# Shaping a nanobody interface against a DUF4936 family protein

The target, a DUF4936 family protein from Oxalobacteraceae: MDLYIYYRVGTAQAISLFGKIKGVQAMLQARLGIAGALKRRPGEQDGLQTWMEIYPDIPPAQADAFSRTLAQALADCGAADLISGERHVEQFEDVAPCA

The starting nanobody (VHH): QVQLQESGGGLVQAGGSLRLSCAASGITLKIPTIAWYRQTPGKQRERIAIIYLNGRIKYVDSVKGRFTISRDDAKNTMYLQMNSLIPEDTAVYYCNLVSVDSHGIEDFWGRGTQVTVSS

Modelled complex:
Amino acid sequence: MDLYIYYRVGTAQAISLFGKIKGVQAMLQARLGIAGALKRRPGEQDGLQTWMEIYPDIPPAQADAFSRTLAQALADCGAADLISGERHVEQFEDVAPCA
Amino acid sequence: QVQLQESGGGLVQAGGSLRLSCAASGITLKIPTIAWYRQTPGKQRERIAIIYLNGRIKYVDSVKGRFTISRDDAKNTMYLQMNSLIPEDTAVYYCNLVSVDSHGIEDFWGRGTQVTVSS
């Protein structure tokens, strides 16, 4: 199961937020083997960028716990304070016609 | 309370085999990341085998092809099968469990079991 997490960030906070997100993603890969990605929508609107974090291959039984752990790790390093507005979390799985 | 207990260590001649066991209580092994570490005197602990959260397995080069990590979820026990042992494998071996919960990522460690490989 894959997690897609998106939010907005002011361009002035982007460099600091990037470093914090990448630090948490590196820790998650080293300790849990989850290879996170970070993408953004091209450009900006009203001084805000839209970023997407992607975490693939999470066991479904762990999806809620992983999402809460990730949010807490971002809060602990101060990344949550750099985000503008709400952090949105969506869960997706492979489309399997025979499943 | 989470507790990990290693067993199966001891003295073995070079070329021999051992199977280490690590029994867990207070937590199920089905979900967490599990690993084996070893430590020789004067050195830091080295992670030698891991089963990640997504089931992927990784070994350090020095044990690849000789050691096999596994788990038995029904017995709540993880294993390290150690074949073709060499004197350089002499160390204290620790099992490690990494749990993910609402309070973050938490490590749990066993007490360690001595493995001694004689030439």

The site includes two helical stretches of the target, Met27 to Leu32 and Gln62 to Asp76, along with Gly33, Ile34 and Asp57 to Pro59 in loops and strand. Numbering is sequential along each chain, without an antibody scheme. All structures and outcomes here come from computer prediction, with no laboratory measurement behind them. Each step modifies the best design so far, called the working design.

## CDR1 and the target's Arg31 and Leu32

Step 1 combines K30N and T33V in CDR1, and the variant is predicted to be strongly affinity-enhancing. The starting nanobody has no reliable placement on the target. Now its Val33 rests against the target's Leu32, while its Asn30 grazes Gln62. Replacing threonine's hydroxyl with a methyl plausibly suits a leucine neighbour, though the two changes cannot be separated. Both enter the working design.

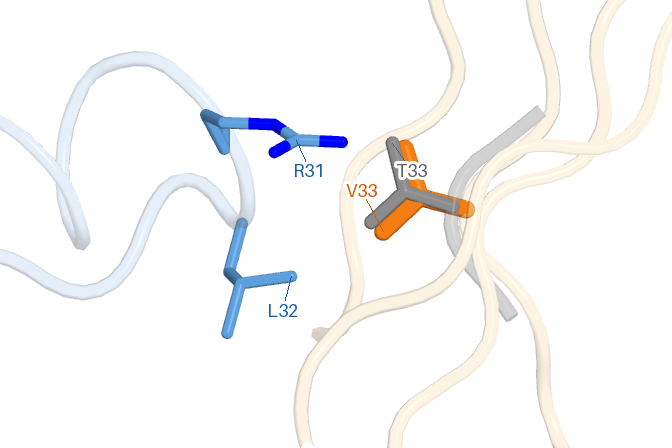
T33V near the target's Arg31 and Leu32, with the old side chain gray, the new one orange and target residues blue. In every panel, a dashed line is a polar contact in that particular model; the discussion ignores those that don't recur across predictions.

For step 2, P32F with D107E, we'd expect weaker binding than the working design's. Neither proline nor phenylalanine at binder position 32 makes steady contact in these models. In CDR3, Asp107 forms a salt bridge with the target's Arg31, which the longer Glu107 only brushes. That loss may outweigh a new hydrogen bond from the binder's Arg56 to the target's Gly33 backbone. The pair is dropped.

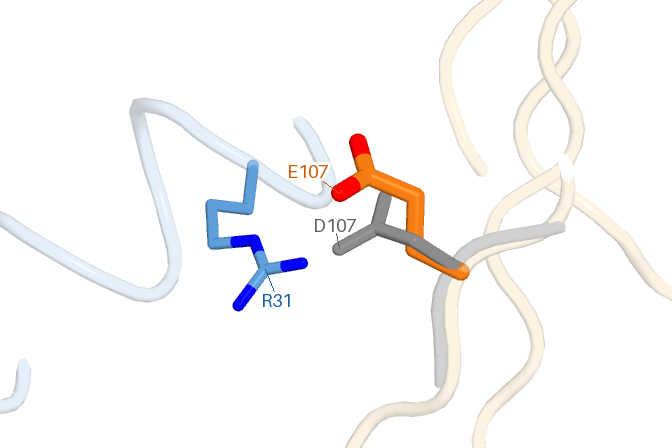
D107E beside the target's Arg31.

With L29D, I31P and V98P in step 3, modelled binding appears diminished. Binder positions 29 and 31 lose their faint contact with the target's Gln62, and position 98 loses its touch on Leu32. The binder's Pro32 and Leu53 pick up Gln62, but its Val100 leaves Ala65. Two new prolines may distort the loops, and none of these changes stays.

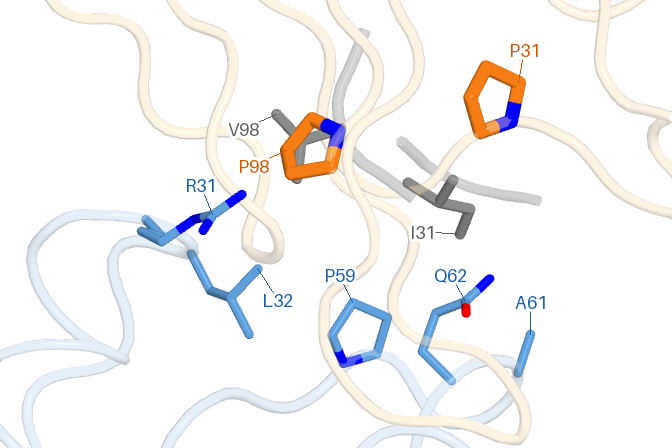
V98P and I31P with the target's Arg31, Leu32 and Gln62.

## CDR2, CDR3 and the hydrophobic patch

Step 4, Y52P with I105V, is predicted to lower affinity. In CDR2, Tyr52 lies against the target's Leu32 and Gly33, whereas proline keeps only Gly33. In CDR3, Ile105 spans the target's Met27, Arg31, Leu32 and Thr69, and the shorter valine misses Met27. Reduced coverage of the patch is a likely cost, so both are discarded.

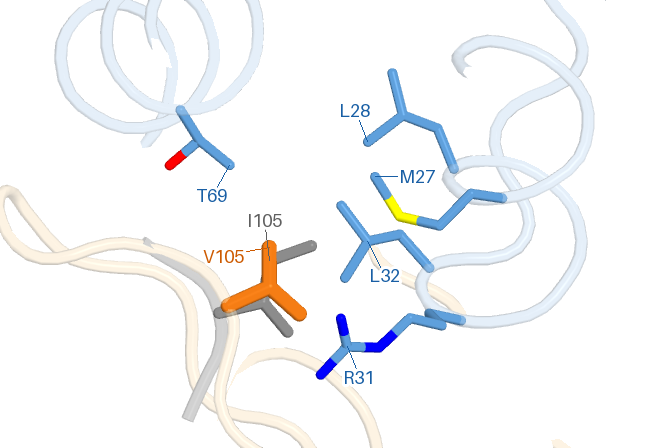
I105V among the target's Met27, Arg31, Leu32 and Thr69.

For step 5, L53V, R56P and V100I, we'd expect binding to fall below the working design's. The binder's Val53 retains Leu53's backbone hydrogen bond with the target's Leu32 and its packing against Leu32, Ile34 and Pro59. Binder position 56 loses a light touch on Gly33, and position 100 trades the target's Thr69 for Phe66. These small shifts do not clearly explain the decline, and the set is left behind.

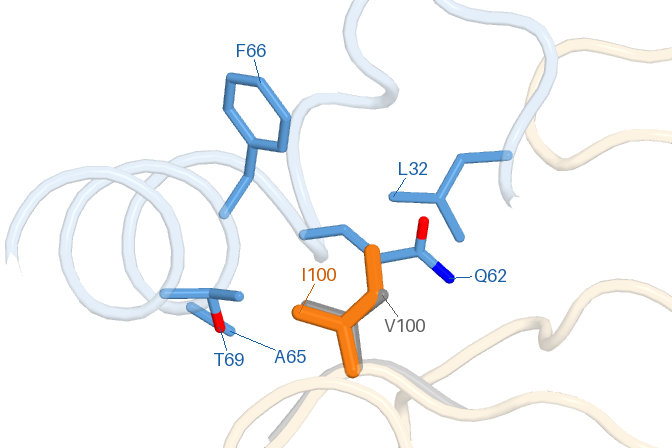
V100I near the target's Leu32, Ala65, Phe66 and Thr69.

With V100E alone in step 6, predicted binding appears essentially unaffected. Like valine, the binder's Glu100 packs against the target's Leu32 and Ala65, but it hydrogen-bonds to Thr69 where valine simply rests on it. The binder's Leu53 also gains Gln62. The position evidently tolerates a charged tip, but with no clear gain, Val100 remains.

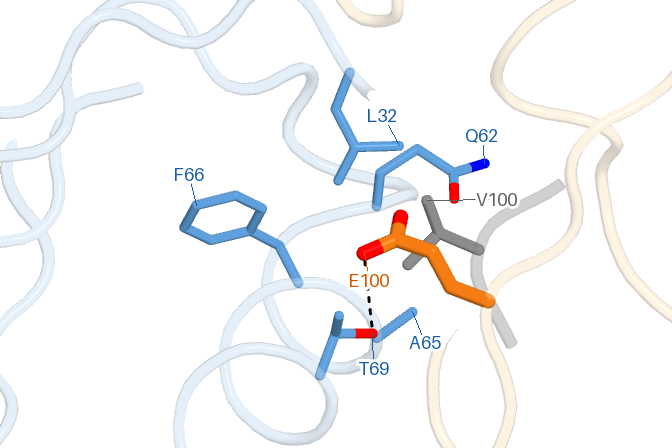
V100E near the target's Leu32, Ala65 and Thr69.

Step 7, Y52H, comes out as affinity-lowering in the model. The binder's His52 meets the same target residues as tyrosine, Leu32 and Gly33, so the contacts give no explanation. Its smaller, more polar ring may cover them less well. Tyr52 stays.

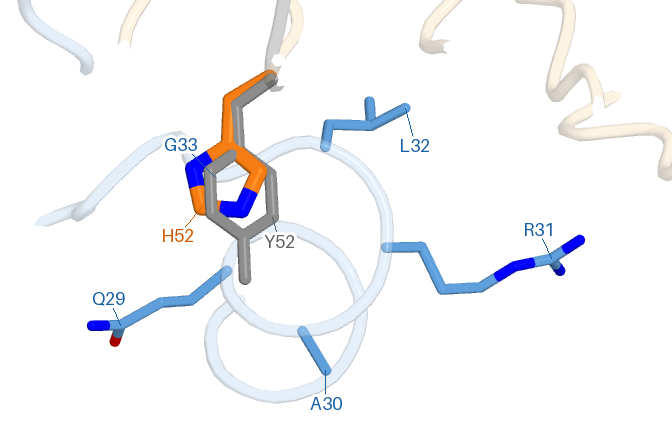
Y52H beside the target's Leu32 and Gly33.

For L53F in step 8, we'd expect a weaker binder. Phenylalanine preserves leucine's contacts and adds the target's Gln62 and Phe66, while the binder's Ser102 reaches Arg68. However, the binder's Val100 loses Ala65. The bulkier ring may nudge the nanobody into a poorer fit despite touching more residues, and Leu53 is retained.

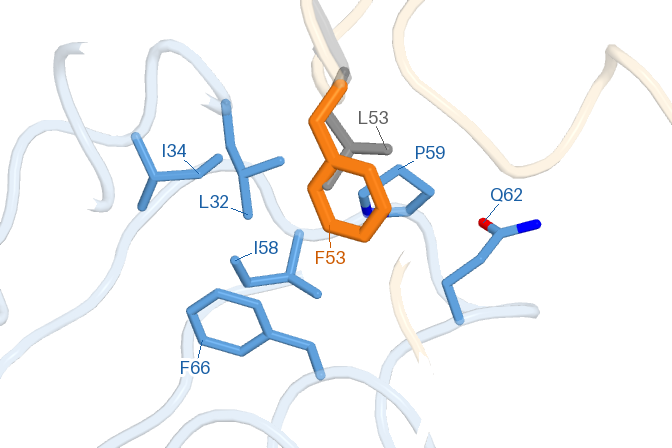
L53F among the target's Leu32, Ile34, Pro59, Gln62 and Phe66.

With Y52M, R56K and G104P in step 9, computed binding appears reduced. The binder's Met52 holds the target's Gly33 but loses Leu32, and its Lys56 skims Asp57 in place of Gly33. In CDR3, Pro104 gives up glycine's slight contact with the target's Thr69, and Val100 comes off Ala65. Thinner packing may be responsible, and the working design stands.

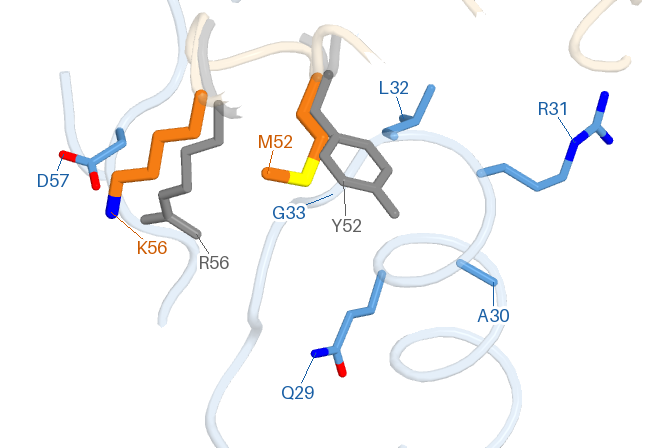
Y52M and R56K near the target's Leu32, Gly33 and Asp57.

Step 10, V33T with Y52E and V100A, is predicted to lower affinity sharply. The binder's Val33, Tyr52 and Val100 all pack against the target's Leu32, and with their replacements the model finds no dependable pose. Making three of that leucine's partners smaller or more polar probably strips away too much hydrophobic contact. All three are rejected.

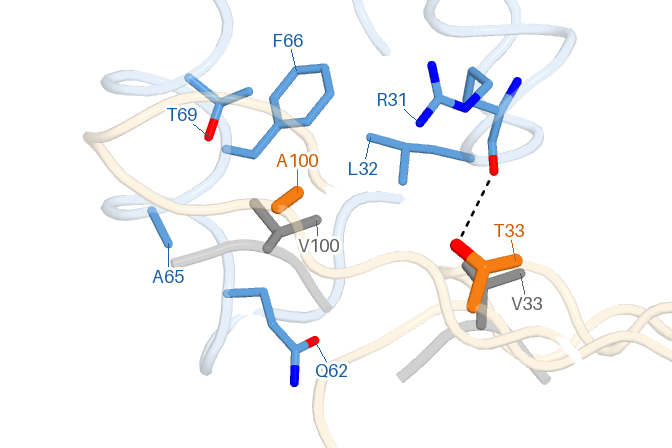
V100A and V33T around the target's Leu32, Ala65 and Thr69.

For step 11, L53S, R56S and G104L, we'd expect much weaker binding. Again the complex cannot be placed with confidence. The binder's Arg56 and Gly104 have only marginal contacts to lose, so suspicion falls on swapping the well-packed Leu53 for a small polar serine, although that change is not isolated. Nothing carries forward.

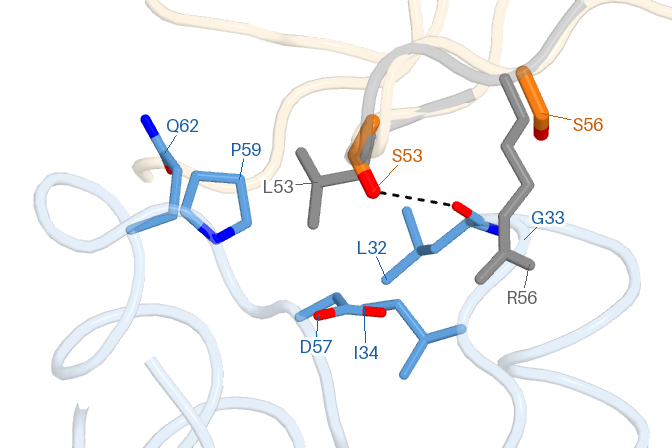
L53S and R56S near the target's Leu32, Gly33, Ile34 and Pro59.

## The target helix from Gln62 to Asp76

With S99A, V100E and I105L in step 12, predicted binding appears enhanced. The binder's Glu100 keeps the target's Ala65, leaves Leu32 and Thr69, and now packs against Arg68 and forms a salt bridge with it. The binder's Leu105 covers Arg31, Leu32 and Thr69 but misses Met27, and its Leu53 gains Gln62. Position 99 makes no steady contact either way. The charge pair is an appealing explanation, but V100E alone is neutral in step 6, so its companions probably matter. All three join the working design.

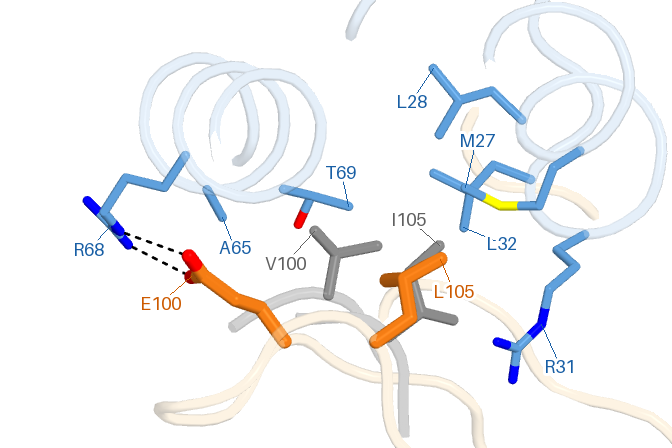
I105L and V100E with the target's Arg31, Leu32, Ala65, Arg68 and Thr69.

Step 13, L53G with G104R, is modelled as affinity-lowering. The binder's Arg104 packs against the target's Gln72, which glycine only grazes, and forms a salt bridge with Asp76. The binder's His103 also gains Arg68 and Gln72. Yet Gly53 loses the backbone hydrogen bond and nearly all of leucine's packing, Asn54 leaves the target's Asp57, and Glu100 leaves Arg68. Gains at the edge seem unable to repay these losses, so neither change is kept.

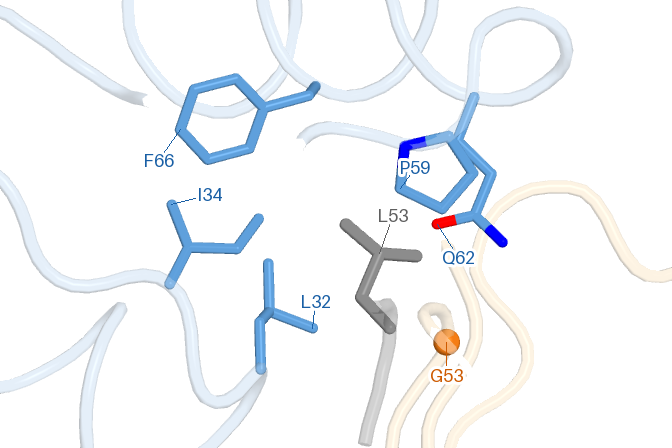
L53G facing the target's Leu32, Ile34, Pro59 and Gln62.

For step 14, Y52F, V98H and G104S, we'd expect binding far below the working design's. The binder's Phe52 preserves tyrosine's contacts, its His98 hydrogen-bonds to the target's Arg31, and its Asn30 gains Ala65. But Ser104 loses the touch on the target's Gln72, and Glu100 loses both Ala65 and Arg68, salt bridge included. A displaced CDR3 could account for this. The set is discarded.

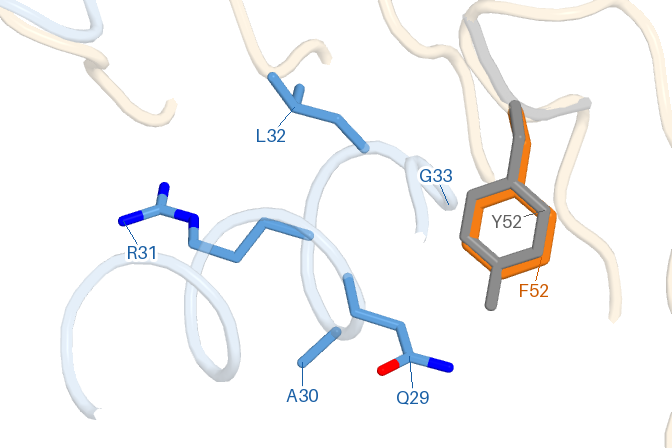
Y52F beside the target's Leu32 and Gly33.

With P32F alone in step 15, computed binding appears strengthened. The binder's Pro32 only brushes the target's Gln62, while phenylalanine packs against Leu32, Gln62, Ala65 and Thr69, plausibly filling space between the two helices. Elsewhere, the binder's Asn30 gains Ala65, its Leu53 gains Phe66, and its Asn54 hydrogen-bonds to the target's Gly33 backbone. The same ring finds no steady contact in step 2, alongside D107E and the earlier CDR3, so its value seems to depend on context. Phe32 is adopted.

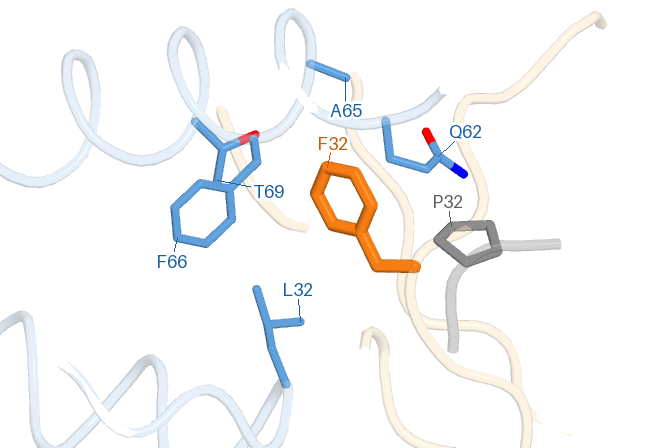
P32F among the target's Leu32, Gln62, Ala65 and Thr69.

Step 16, F32L with L53F and D107G, is predicted to be strongly affinity-lowering. No trustworthy pose remains. The variant removes the binder's aromatic ring at 32, repeats the enlargement at 53 that fares poorly in step 8, and deletes the charge paired with the target's Arg31. Any of these could contribute, and none is kept.

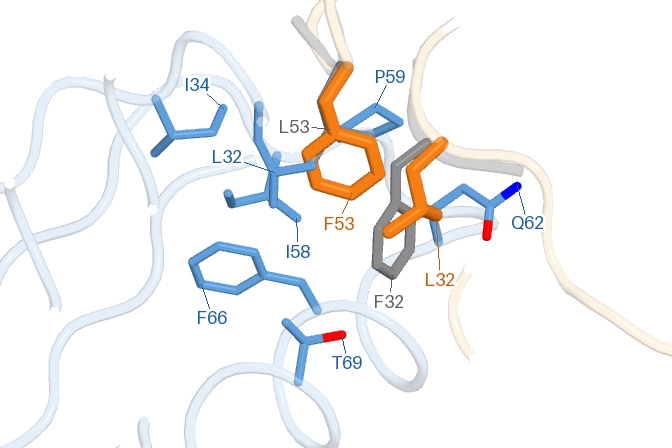
L53F and F32L near the target's Leu32, Ile34, Gln62 and Phe66.

## The whole interface

The best design overall comes from step 15 and carries K30N, P32F, T33V, S99A, V100E and I105L. It has a confidently modelled interface and far stronger predicted binding than the start.

Its sequence: QVQLQESGGGLVQAGGSLRLSCAASGITLNIFVIAWYRQTPGKQRERIAIIYLNGRIKYVDSVKGRFTISRDDAKNTMYLQMNSLIPEDTAVYYCNLVAEDSHGLEDFWGRGTQVTVSS

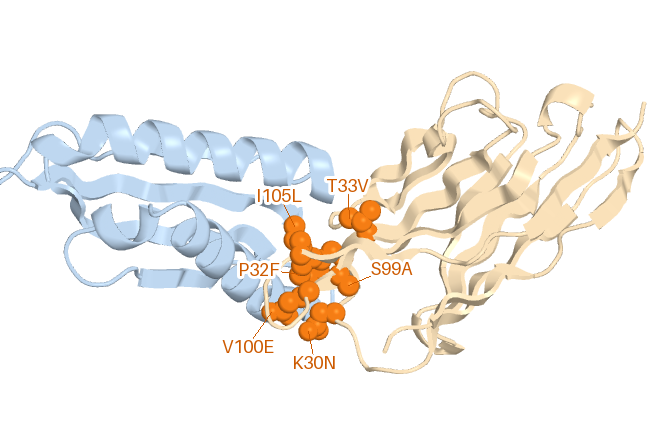
The whole final complex, with the target pale blue, the binder pale orange and side chains that differ from the start as orange spheres.

The predictions favor surrounding the target's Leu32 with hydrophobic side chains from all three CDRs: an aromatic Phe32, a compact Val33, Tyr52, Leu53, and Leu105, which also reaches Met27 in this model. CDR2 adds hydrogen bonds, from Leu53 to the target's Leu32 backbone and from Asn54 to its Gly33 backbone, while the backbone of the binder's Ile31 bonds to Gln62. Around this core, the preferred design pairs acids with the target's arginines, Asp107 with Arg31 and Glu100 with Arg68.

The predictions argue against replacing the binder's Tyr52 or Leu53, where even histidine and phenylalanine, respectively, fare worse as single changes. Variants that add prolines to the loops, replace Gly104 or alter Asp107 also score below the working design, though always with other changes present. Extra contacts, even a salt bridge, are not favored when they come at the expense of the packing around the target's Leu32 or the pairing with its Arg68.